Interviewer: The target is a BrnT family toxin from Pseudomonadota: MEIEFDPAKDEINREKHGASLALAEDVLSDPGRIDLVDTRIDYSEDRTVTYGRVKGRVWVCVFTRRGSAYRPISGRKANDRETKRYHDTPR

The starting minibinder is: QERARVRRRLFRQLDEGVDDAYDVDLEQMPPSLIEPIVDATRALRELDRSPDVEEAQREVRRALRRFRREFQRAARQQ

Co-folded model of the target and the binder:
Amino acid sequence: MEIEFDPAKDEINREKHGASLALAEDVLSDPGRIDLVDTRIDYSEDRTVTYGRVKGRVWVCVFTRRGSAYRPISGRKANDRETKRYHDTPR
Amino acid sequence: QERARVRRRLFRQLDEGVDDAYDVDLEQMPPSLIEPIVDATRALRELDRSPDVEEAQREVRRALRRFRREFQRAARQQ
């Protein structure tokens, strides 16, 4: 799995959410993860919002794809509603 | 070209704003939040064809201000 991210976006994410964008590797490694492709925004590549469990906590990572690489743009802890959605979604 | 540089700068501003919008729950991106993003995107495309770069920039900035207002409203409802 190839992860690439902008160091400036990583710094912003650390300041806002207390986590490195490198966390995306762990989120994407969750076999129970939920992927939602957001097609509402057409100025650039579609964004994928992924909900994945890392060390007992549900996280939300937003990323794009560039070739074979995943490019995370944000990552944060899921709120209570998002966490419940993760656990309640059949799969 | 200078126009391309202006477009890239404004695109980054839009992209950063949209990234911030994903800080809220995905369901907090209603049509009223999406529409200003679409408008800003259209304005950026018109920038390439506009004979008046300053006016085109103002149009993009106007759409971005609308987007920020809708984002603030959505964030209050979190």
């Amino acid at each position: 799995m190839e992860i690439e991210f902008d160091p400036a976006k990583d710094e912003i994410n650390r300041e806002k959410h207390g986590a490195s964008l490198a966390l995306a590797e762990d989120v994407l490694s969750d076999p129970g993860r939920i992927d939602l492709v957001d097609t509402r925004i057409d100025y650039s590549e579609d964004r994928t919002v992924t909900y994945g469990r890392v060390k007992g906590r549900v996280w939300v990572c937003v990323f794009t794809r560039r070739g074979s690489a995943y490019r995370p743009i944000s990552g944060r802890k899921a709120n209570d509603r998002e966490t419940k959605r993760y656990h309640d979604t059949p799969r | 070209q200078e126009r391309a540089r202006v477009r890239r700068r404004l695109f980054r501003q839009l992209d950063e704003g949209v990234d911030d919008a994903y800080d809220v729950d995905l369901e907090q991106m209603p049509p009223s939040l999406i529409e200003p993003i679409v408008d800003a995107t259209r304005a950026l495309r018109e920038l390439d064809r506009s004979p008046d770069v300053e006016e085109a920039q103002r149009e993009v900035r106007r759409a971005l201000r609308r987007f920020r207002r809708e984002f603030q409203r959505a964030a209050r409802q979190q």

All structures and outcomes here come from computed predictions, not measurements.

The first design is Tyr22→Asn + Ile34→Glu. True or false: compared with the template, meaning the best binder so far, predicted binding changes very little.

Designer: False; it is predicted to deteriorate. Binder Tyr22, in the first helix, hydrogen-bonds to target Asp38 and nestles against target Ile41, Arg47, Val49 and Val62. Binder Ile34, in the second helix, rests on target Arg40. The variant has no reliable pose. Lost nonpolar packing is a plausible cause, but the two replacements cannot be judged separately.

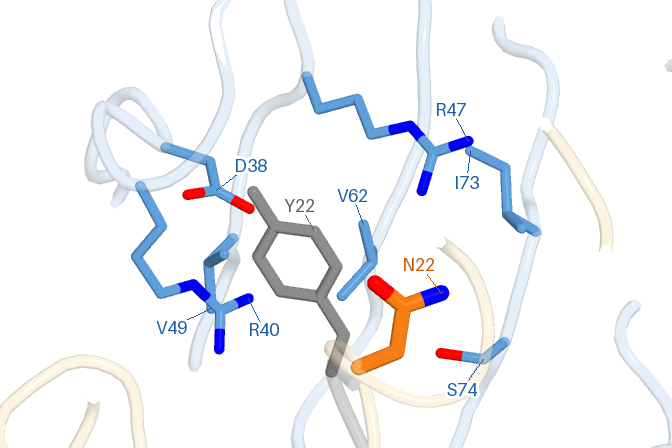
Tyr22→Asn, with the old side chain in gray, the new one in orange, and target residues including Asp38, Arg47 and Val49 in blue. The close-ups each come from a single predicted structure, whose polar contacts are dashed; the description keeps to bonds found in a majority of the models.

Interviewer: Does Thr41→Val lose or gain affinity relative to the template?

Designer: Neither, in the prediction. Both side chains lie against target Tyr43 from the second helix, which suggests the hydroxyl is dispensable. Elsewhere, binder Asp25 stops packing against target Arg81, and binder Met29 loses a backbone hydrogen bond to target Arg40. The template keeps threonine.

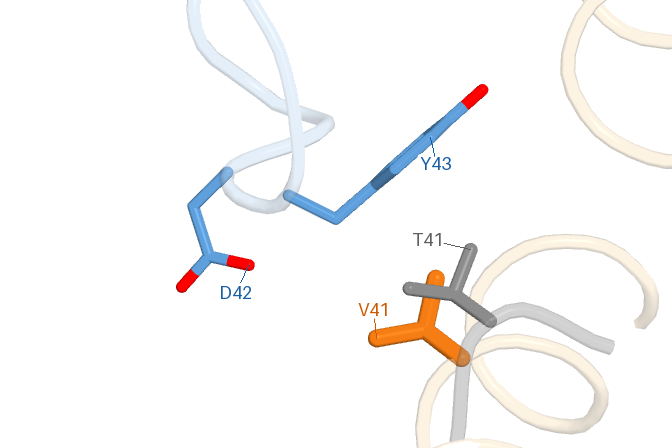
Thr41→Val beside target Asp42 and Tyr43.

Interviewer: Give a verdict on Asp15→Val: tighter, looser or the same?

Designer: Much looser, as modelled. Binder Asp15, in the first helix, forms salt bridges with target Lys9 and Arg47 and a hydrogen bond with target Tyr43. Valine can make neither kind of bond, which probably explains why this design cannot be placed with confidence.

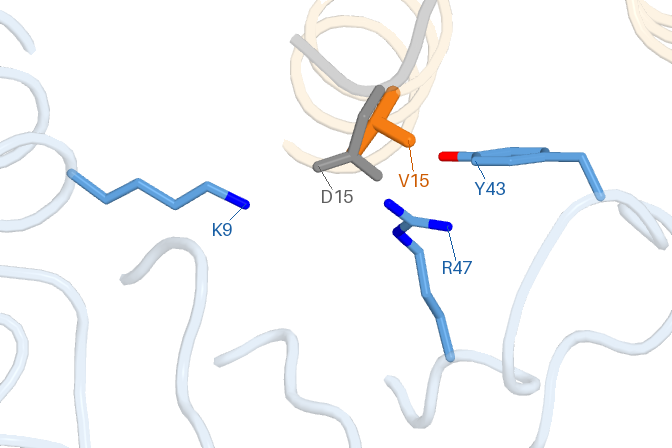
Asp15→Val, overlaid on the template's pose, with target Lys9, Tyr43 and Arg47.

Interviewer: True or false: Asp15→Gln + Asp23→Ala makes little difference.

Designer: False; computed binding deteriorates sharply, and the pose is uncertain. Glutamine keeps binder position 15 polar but is longer and uncharged. Alanine removes binder Asp23's salt bridge to target Lys16 and hydrogen bond to target His17. Losing acids that face basic residues is the likely problem, though each one's share is unknown.

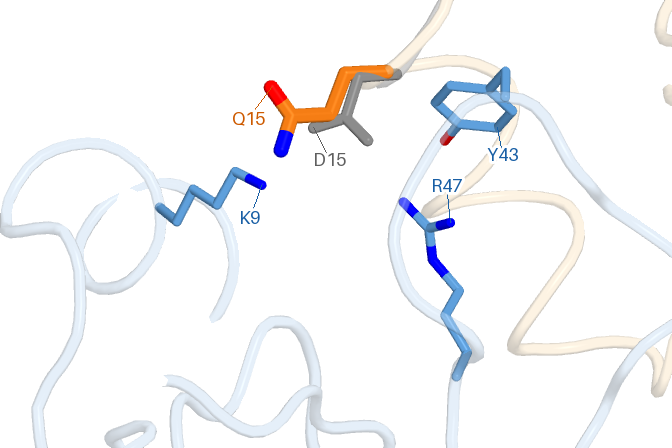
Asp15→Gln, overlaid on the template's pose, near target Lys9, Tyr43 and Arg47.

Interviewer: Is affinity gained or lost with Tyr22→Ala + Leu26→Arg?

Designer: The prediction is a loss. Alanine strips away the binder's broadly packed ring, while arginine puts a charge where Leu26, in the following loop, meets target Val49. No dependable pose emerges, so I can only infer that this patch prefers nonpolar bulk.

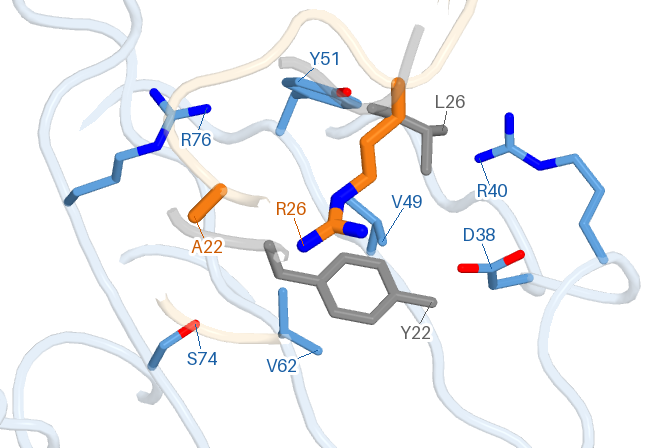
Tyr22→Ala + Leu26→Arg with target residues including Asp38, Val49 and Val62.

Interviewer: Tighter, looser or the same for Asp15→Asn + Tyr22→Asp?

Designer: Predicted looser, with no trustworthy placement. Asparagine keeps the shape of binder Asp15 without its charge. Aspartate at binder position 22 gives up the ring and could repel target Asp38. Either change may contribute.

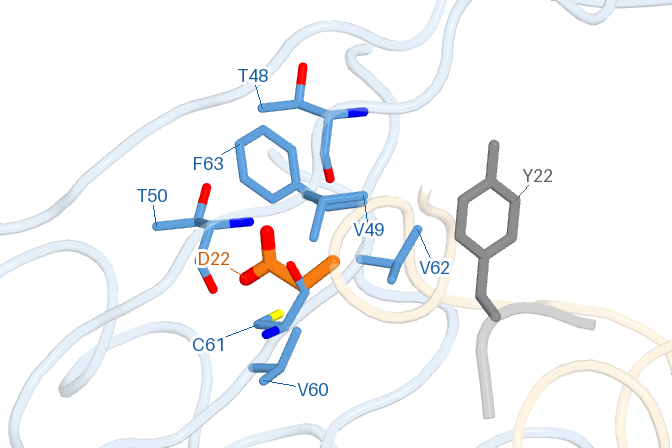
Tyr22→Asp, overlaid on the template's pose, with target residues including Val49 and Val62.

Interviewer: True or false: Asp19→Asn leaves binding nearly unchanged.

Designer: False; modelled binding deteriorates greatly. Binder Asp19 sits a helical turn from Asp15, pairs with the same target Lys9 and Arg47, and touches target Ile73. The amide is almost the same size yet yields no convincing pose, which points to the charge as important.

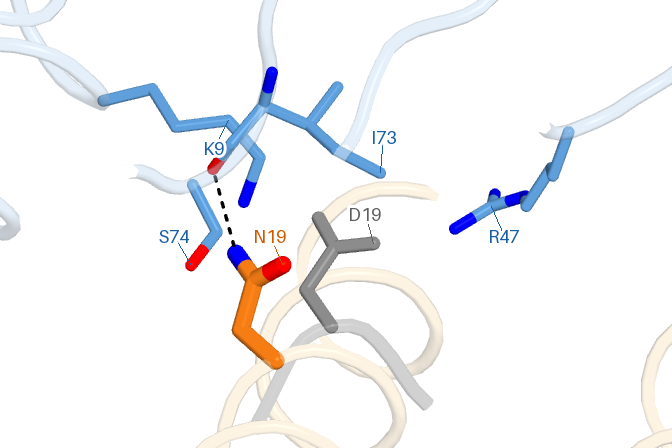
Asp19→Asn among target Lys9, Arg47, Ile73 and Ser74.

Interviewer: Does Leu14→His + Tyr22→Phe gain or lose affinity?

Designer: It is expected to lose a great deal, and its pose is unresolved. Histidine is more polar than binder Leu14, which leans on target Tyr43. Phenylalanine keeps the ring at binder position 22 but lacks the hydroxyl to bond with target Asp38. I cannot pin the loss on either alone.

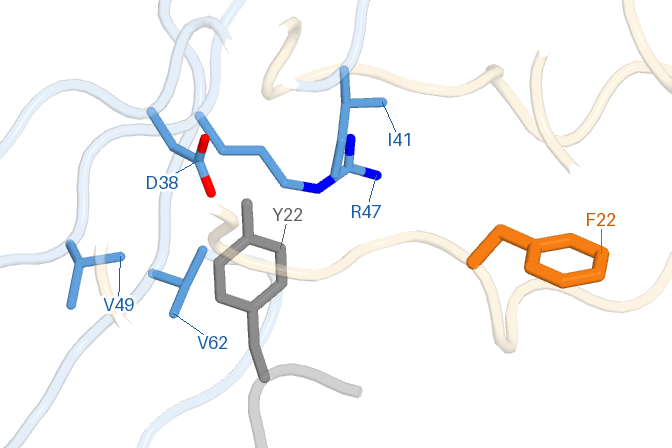
Tyr22→Phe, overlaid on the template's pose, with target Asp38, Ile41, Arg47, Val49 and Val62.

Interviewer: What is the verdict on Glu27→Trp?

Designer: About the same predicted binding. In the binder's loop, Glu27 forms salt bridges with target Arg81 and Arg85. Tryptophan instead lies against the target's Ile34, Leu36, Tyr51 and Arg85. New packing seems to offset the lost charge pairs, and the starting binder remains the template.

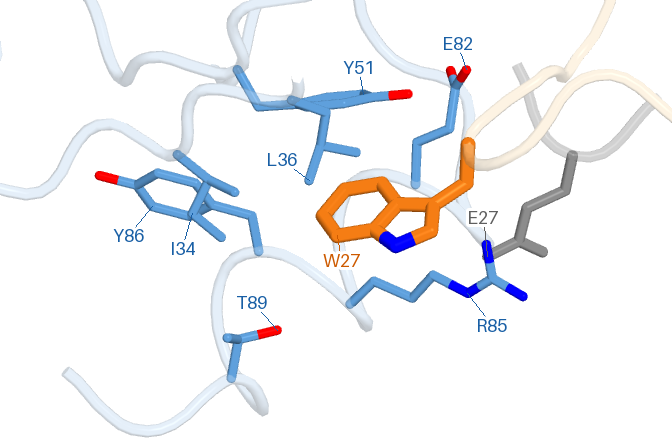
Glu27→Trp, with the old binder overlaid on the new pose, near target Ile34, Leu36, Tyr51 and Arg85.

Interviewer: True or false: Phe11→Ile + Glu16→Gln changes binding very little.

Designer: False; predicted binding improves. Both sit in the first helix. Binder Phe11 rests against target Tyr43, which isoleucine only grazes. Binder Glu16 has no steady partner, while glutamine brushes target Ile12 and Lys16. Some contacts disappear, including binder Asp15's hydrogen bond to target Tyr43 and binder Asp19's salt bridge to target Arg47, so the contacts do not explain the gain. Both replacements enter the template.

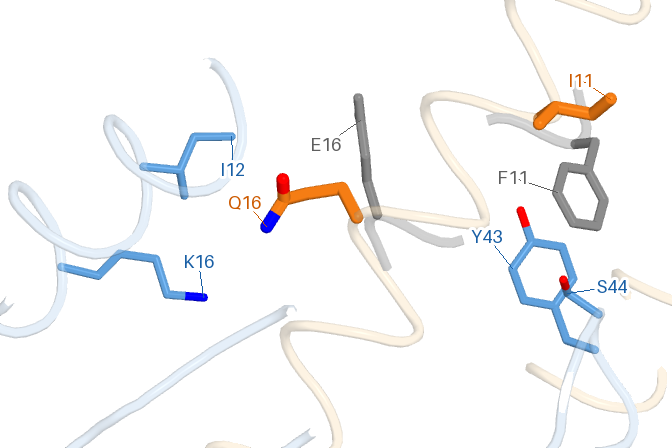
Phe11→Ile + Glu16→Gln with target Ile12, Lys16, Tyr43 and Ser44.

Interviewer: Against that template, does Val24→Asn lose or gain affinity?

Designer: It loses computed affinity. Binder Val24, in the loop, only skims target Arg76, and asparagine finds no lasting partner. The first helix gains contacts with target Tyr43, but binder Asp15 loses its salt bridge to target Lys9, and binder Val18 comes away from target Ile41 and Arg47. The cost may therefore be indirect.

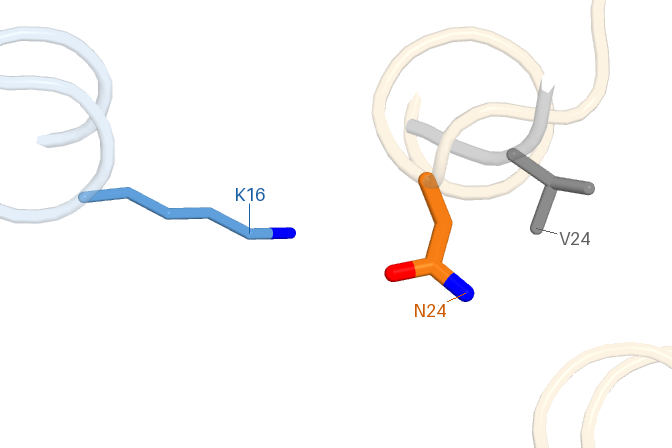
Val24→Asn with target Lys16.

Interviewer: Give a verdict on Ile34→Arg + Phe71→Lys.

Designer: Far looser in the prediction, without a settled pose. Arginine at binder position 34 would put a positive charge where isoleucine meets target Arg40. Binder Phe71, in the third helix, has no steady target contact, but lysine there might disturb the binder's own fold. Neither explanation is isolated.

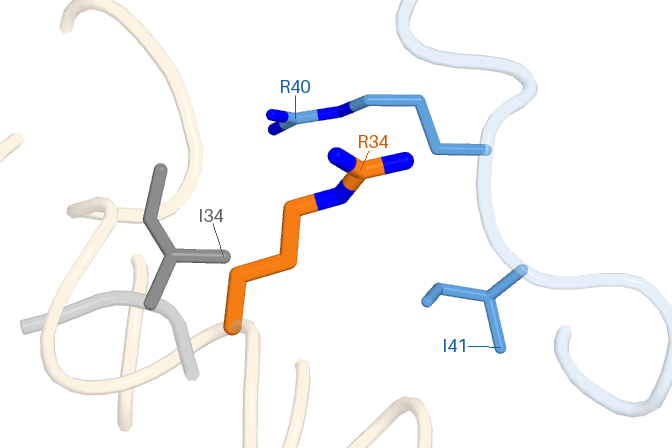
Binder Ile34→Arg beside target Arg40 and Ile41.

Interviewer: True or false: Asp20→Arg has little effect.

Designer: False; binding is predicted to deteriorate severely. Binder Asp20, in the first helix, forms a salt bridge with target Lys16. Reversing the charge probably turns attraction into repulsion, although the variant's placement is too uncertain to show it.

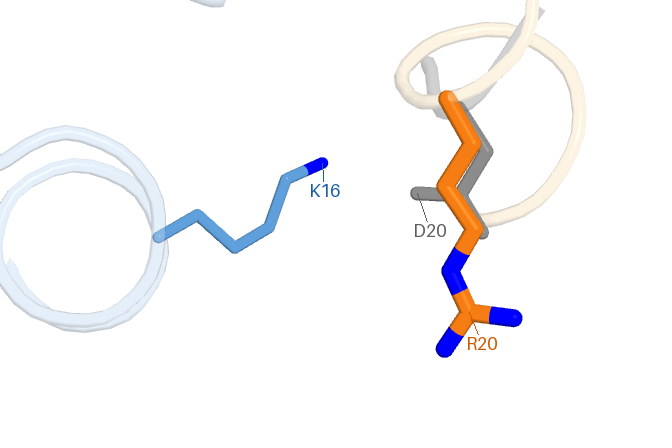
Asp20→Arg, overlaid on the template's pose, beside target Lys16.

Interviewer: Does affinity rise or fall with Gln28→Trp?

Designer: It falls, as modelled. Binder Gln28 lies against target Arg81, and the tryptophan variant has no reliable pose. A large, rigid ring may fit this loop position less well than a flexible polar chain.

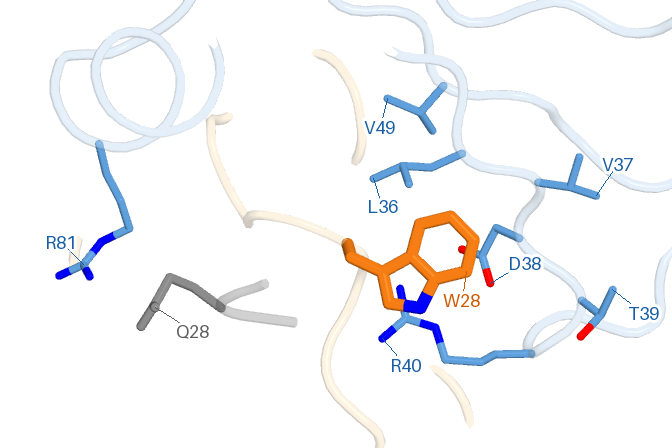
Gln28→Trp, overlaid on the template's pose, with target residues including Leu36, Arg40 and Arg81.

Interviewer: And Thr41→Val on the current template: tighter, looser or the same?

Designer: Tighter, by prediction. Valine sits against target Tyr43 as threonine does, and a methyl in place of the hydroxyl may suit the ring. Binder Asp15 regains its hydrogen bond to that tyrosine but loses its bridge to target Lys9, and some packing on target Ile41 and Val49 goes too. Since the same replacement is neutral in the starting binder, its benefit seems to depend on the surrounding sequence. Val41 joins the template.

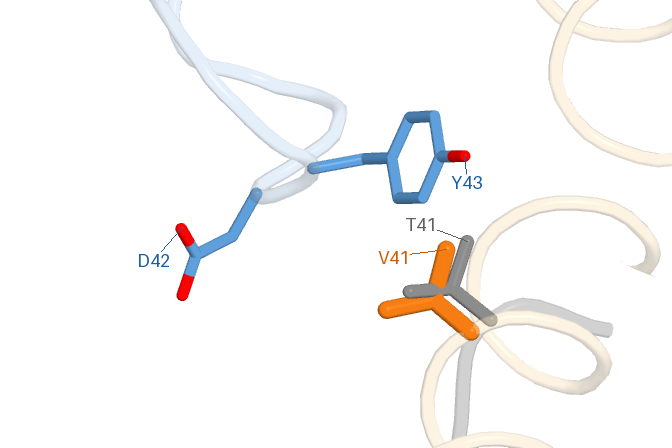
Thr41→Val next to target Asp42 and Tyr43.

Interviewer: True or false: Ile34→Val + Arg45→Lys hardly alters binding.

Designer: False; computed binding deteriorates. Valine still meets target Arg40, though with a smaller side chain. Further along the second helix, lysine keeps binder Arg45's salt bridge to target Asp42 but loses the hydrogen bond to that residue's backbone. Preserving charge and nonpolar character apparently is not enough for this pair.

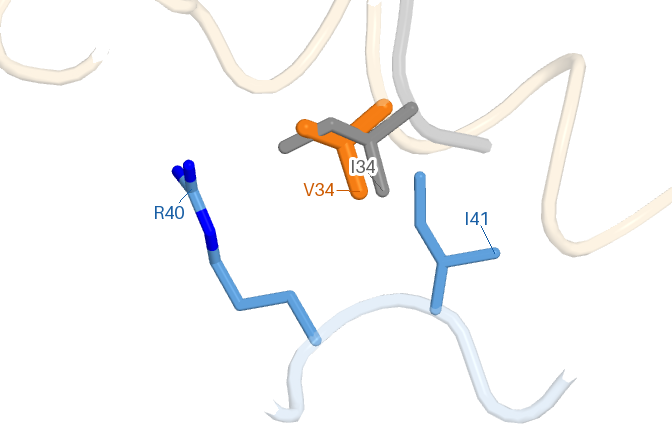
Binder Ile34→Val beside target Arg40 and Ile41.

Interviewer: Does Pro36→Ala + Val38→Asn lose or gain affinity?

Designer: It gains a great deal of predicted affinity. Binder Val38 scarcely reaches target Arg40, whereas asparagine hydrogen-bonds to the backbone of target Arg40 and Asp42. An amide both donates and accepts hydrogen bonds, which suits an exposed loop. Binder position 36 has no steady target contact either way, though removing proline may stabilize the second helix.

Elsewhere, binder Asp15 recovers target Lys9 and binder Tyr22 recovers target Val49 and Arg76, while binder Asp23, Asp25 and Met29 give up contacts. The credit belongs to the pair, and both enter the template.

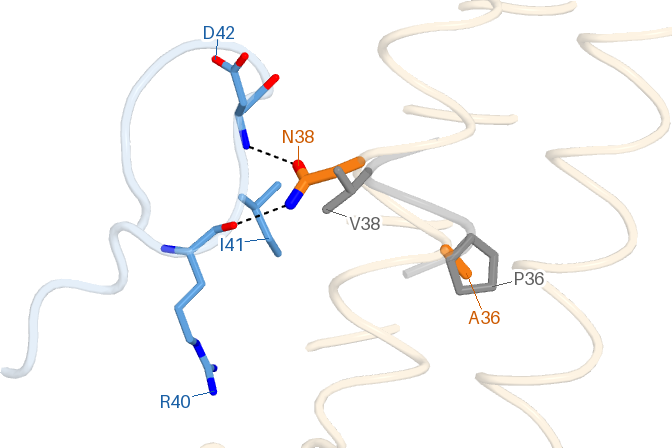
Pro36→Ala + Val38→Asn with target Arg40, Ile41 and Asp42.

Interviewer: Your verdict on Leu26→Ile + Asp48→Ala?

Designer: Looser, as computed. Binder Leu26 fits against target Leu36, Asp38 and Val49. Isoleucine keeps only Val49 of these and adds a backbone hydrogen bond to target Arg40. Nearby contacts shift, and binder Asp25 loses a salt bridge to target Arg85. Leucine's shape may fit better, but replacing binder Asp48 could also matter, even though that position has no steady target contact.

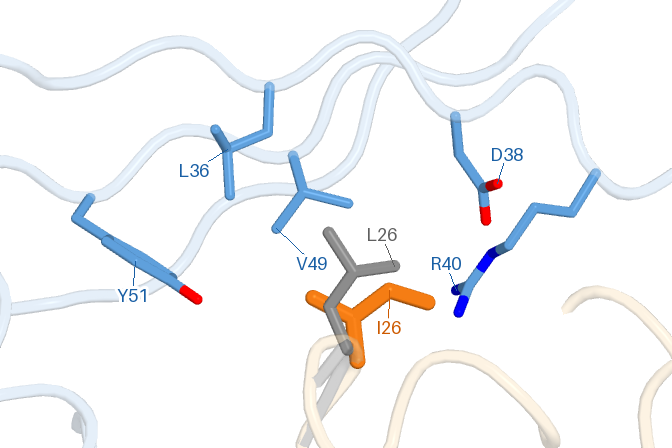
Leu26→Ile with target Leu36, Asp38, Arg40, Val49 and Tyr51.

Interviewer: Which design comes out best overall?

Designer: The one carrying Phe11→Ile + Glu16→Gln + Pro36→Ala + Val38→Asn + Thr41→Val. Its interface is confidently modelled, and its predicted binding is far better than the starting binder's.

Its sequence is: QERARVRRRLIRQLDQGVDDAYDVDLEQMPPSLIEAINDAVRALRELDRSPDVEEAQREVRRALRRFRREFQRAARQQ

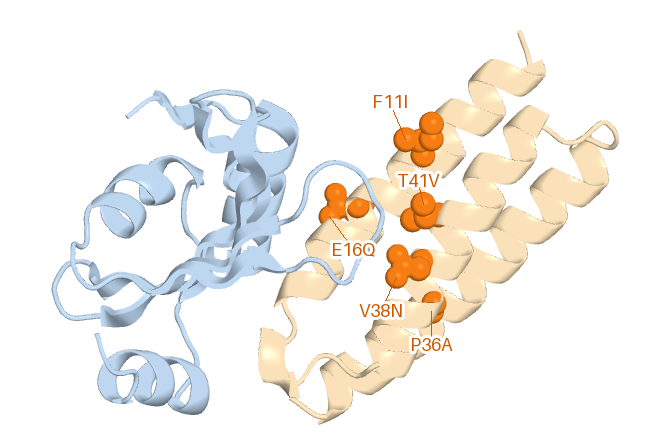
The whole final complex, with the target in pale blue, the binder in pale orange and the side chains that differ from the start as orange spheres.

Interviewer: What does this target want from a binder?

Designer: The predictions favor an acidic first helix, with binder Asp15 and Asp19 facing target Lys9, and binder Asp20 and Asp23 facing target Lys16. Single replacements support the first three. They also favor binder Tyr22 and Leu26 over the target's strands around Asp38 and Val49, though that evidence comes from paired replacements.

Along the target loop from Arg40 to Tyr43, they favor nonpolar packing from binder Leu14, Val18, Ile34, Ile37 and Val41, with binder Asn38 and Arg45 hydrogen-bonding to the loop's backbone. Binder position 27 accepts either glutamate or tryptophan. The predictions argue against neutralizing or reversing the interface aspartates of the first helix, giving up the tyrosine at binder position 22, and placing asparagine at 24 or tryptophan at 28.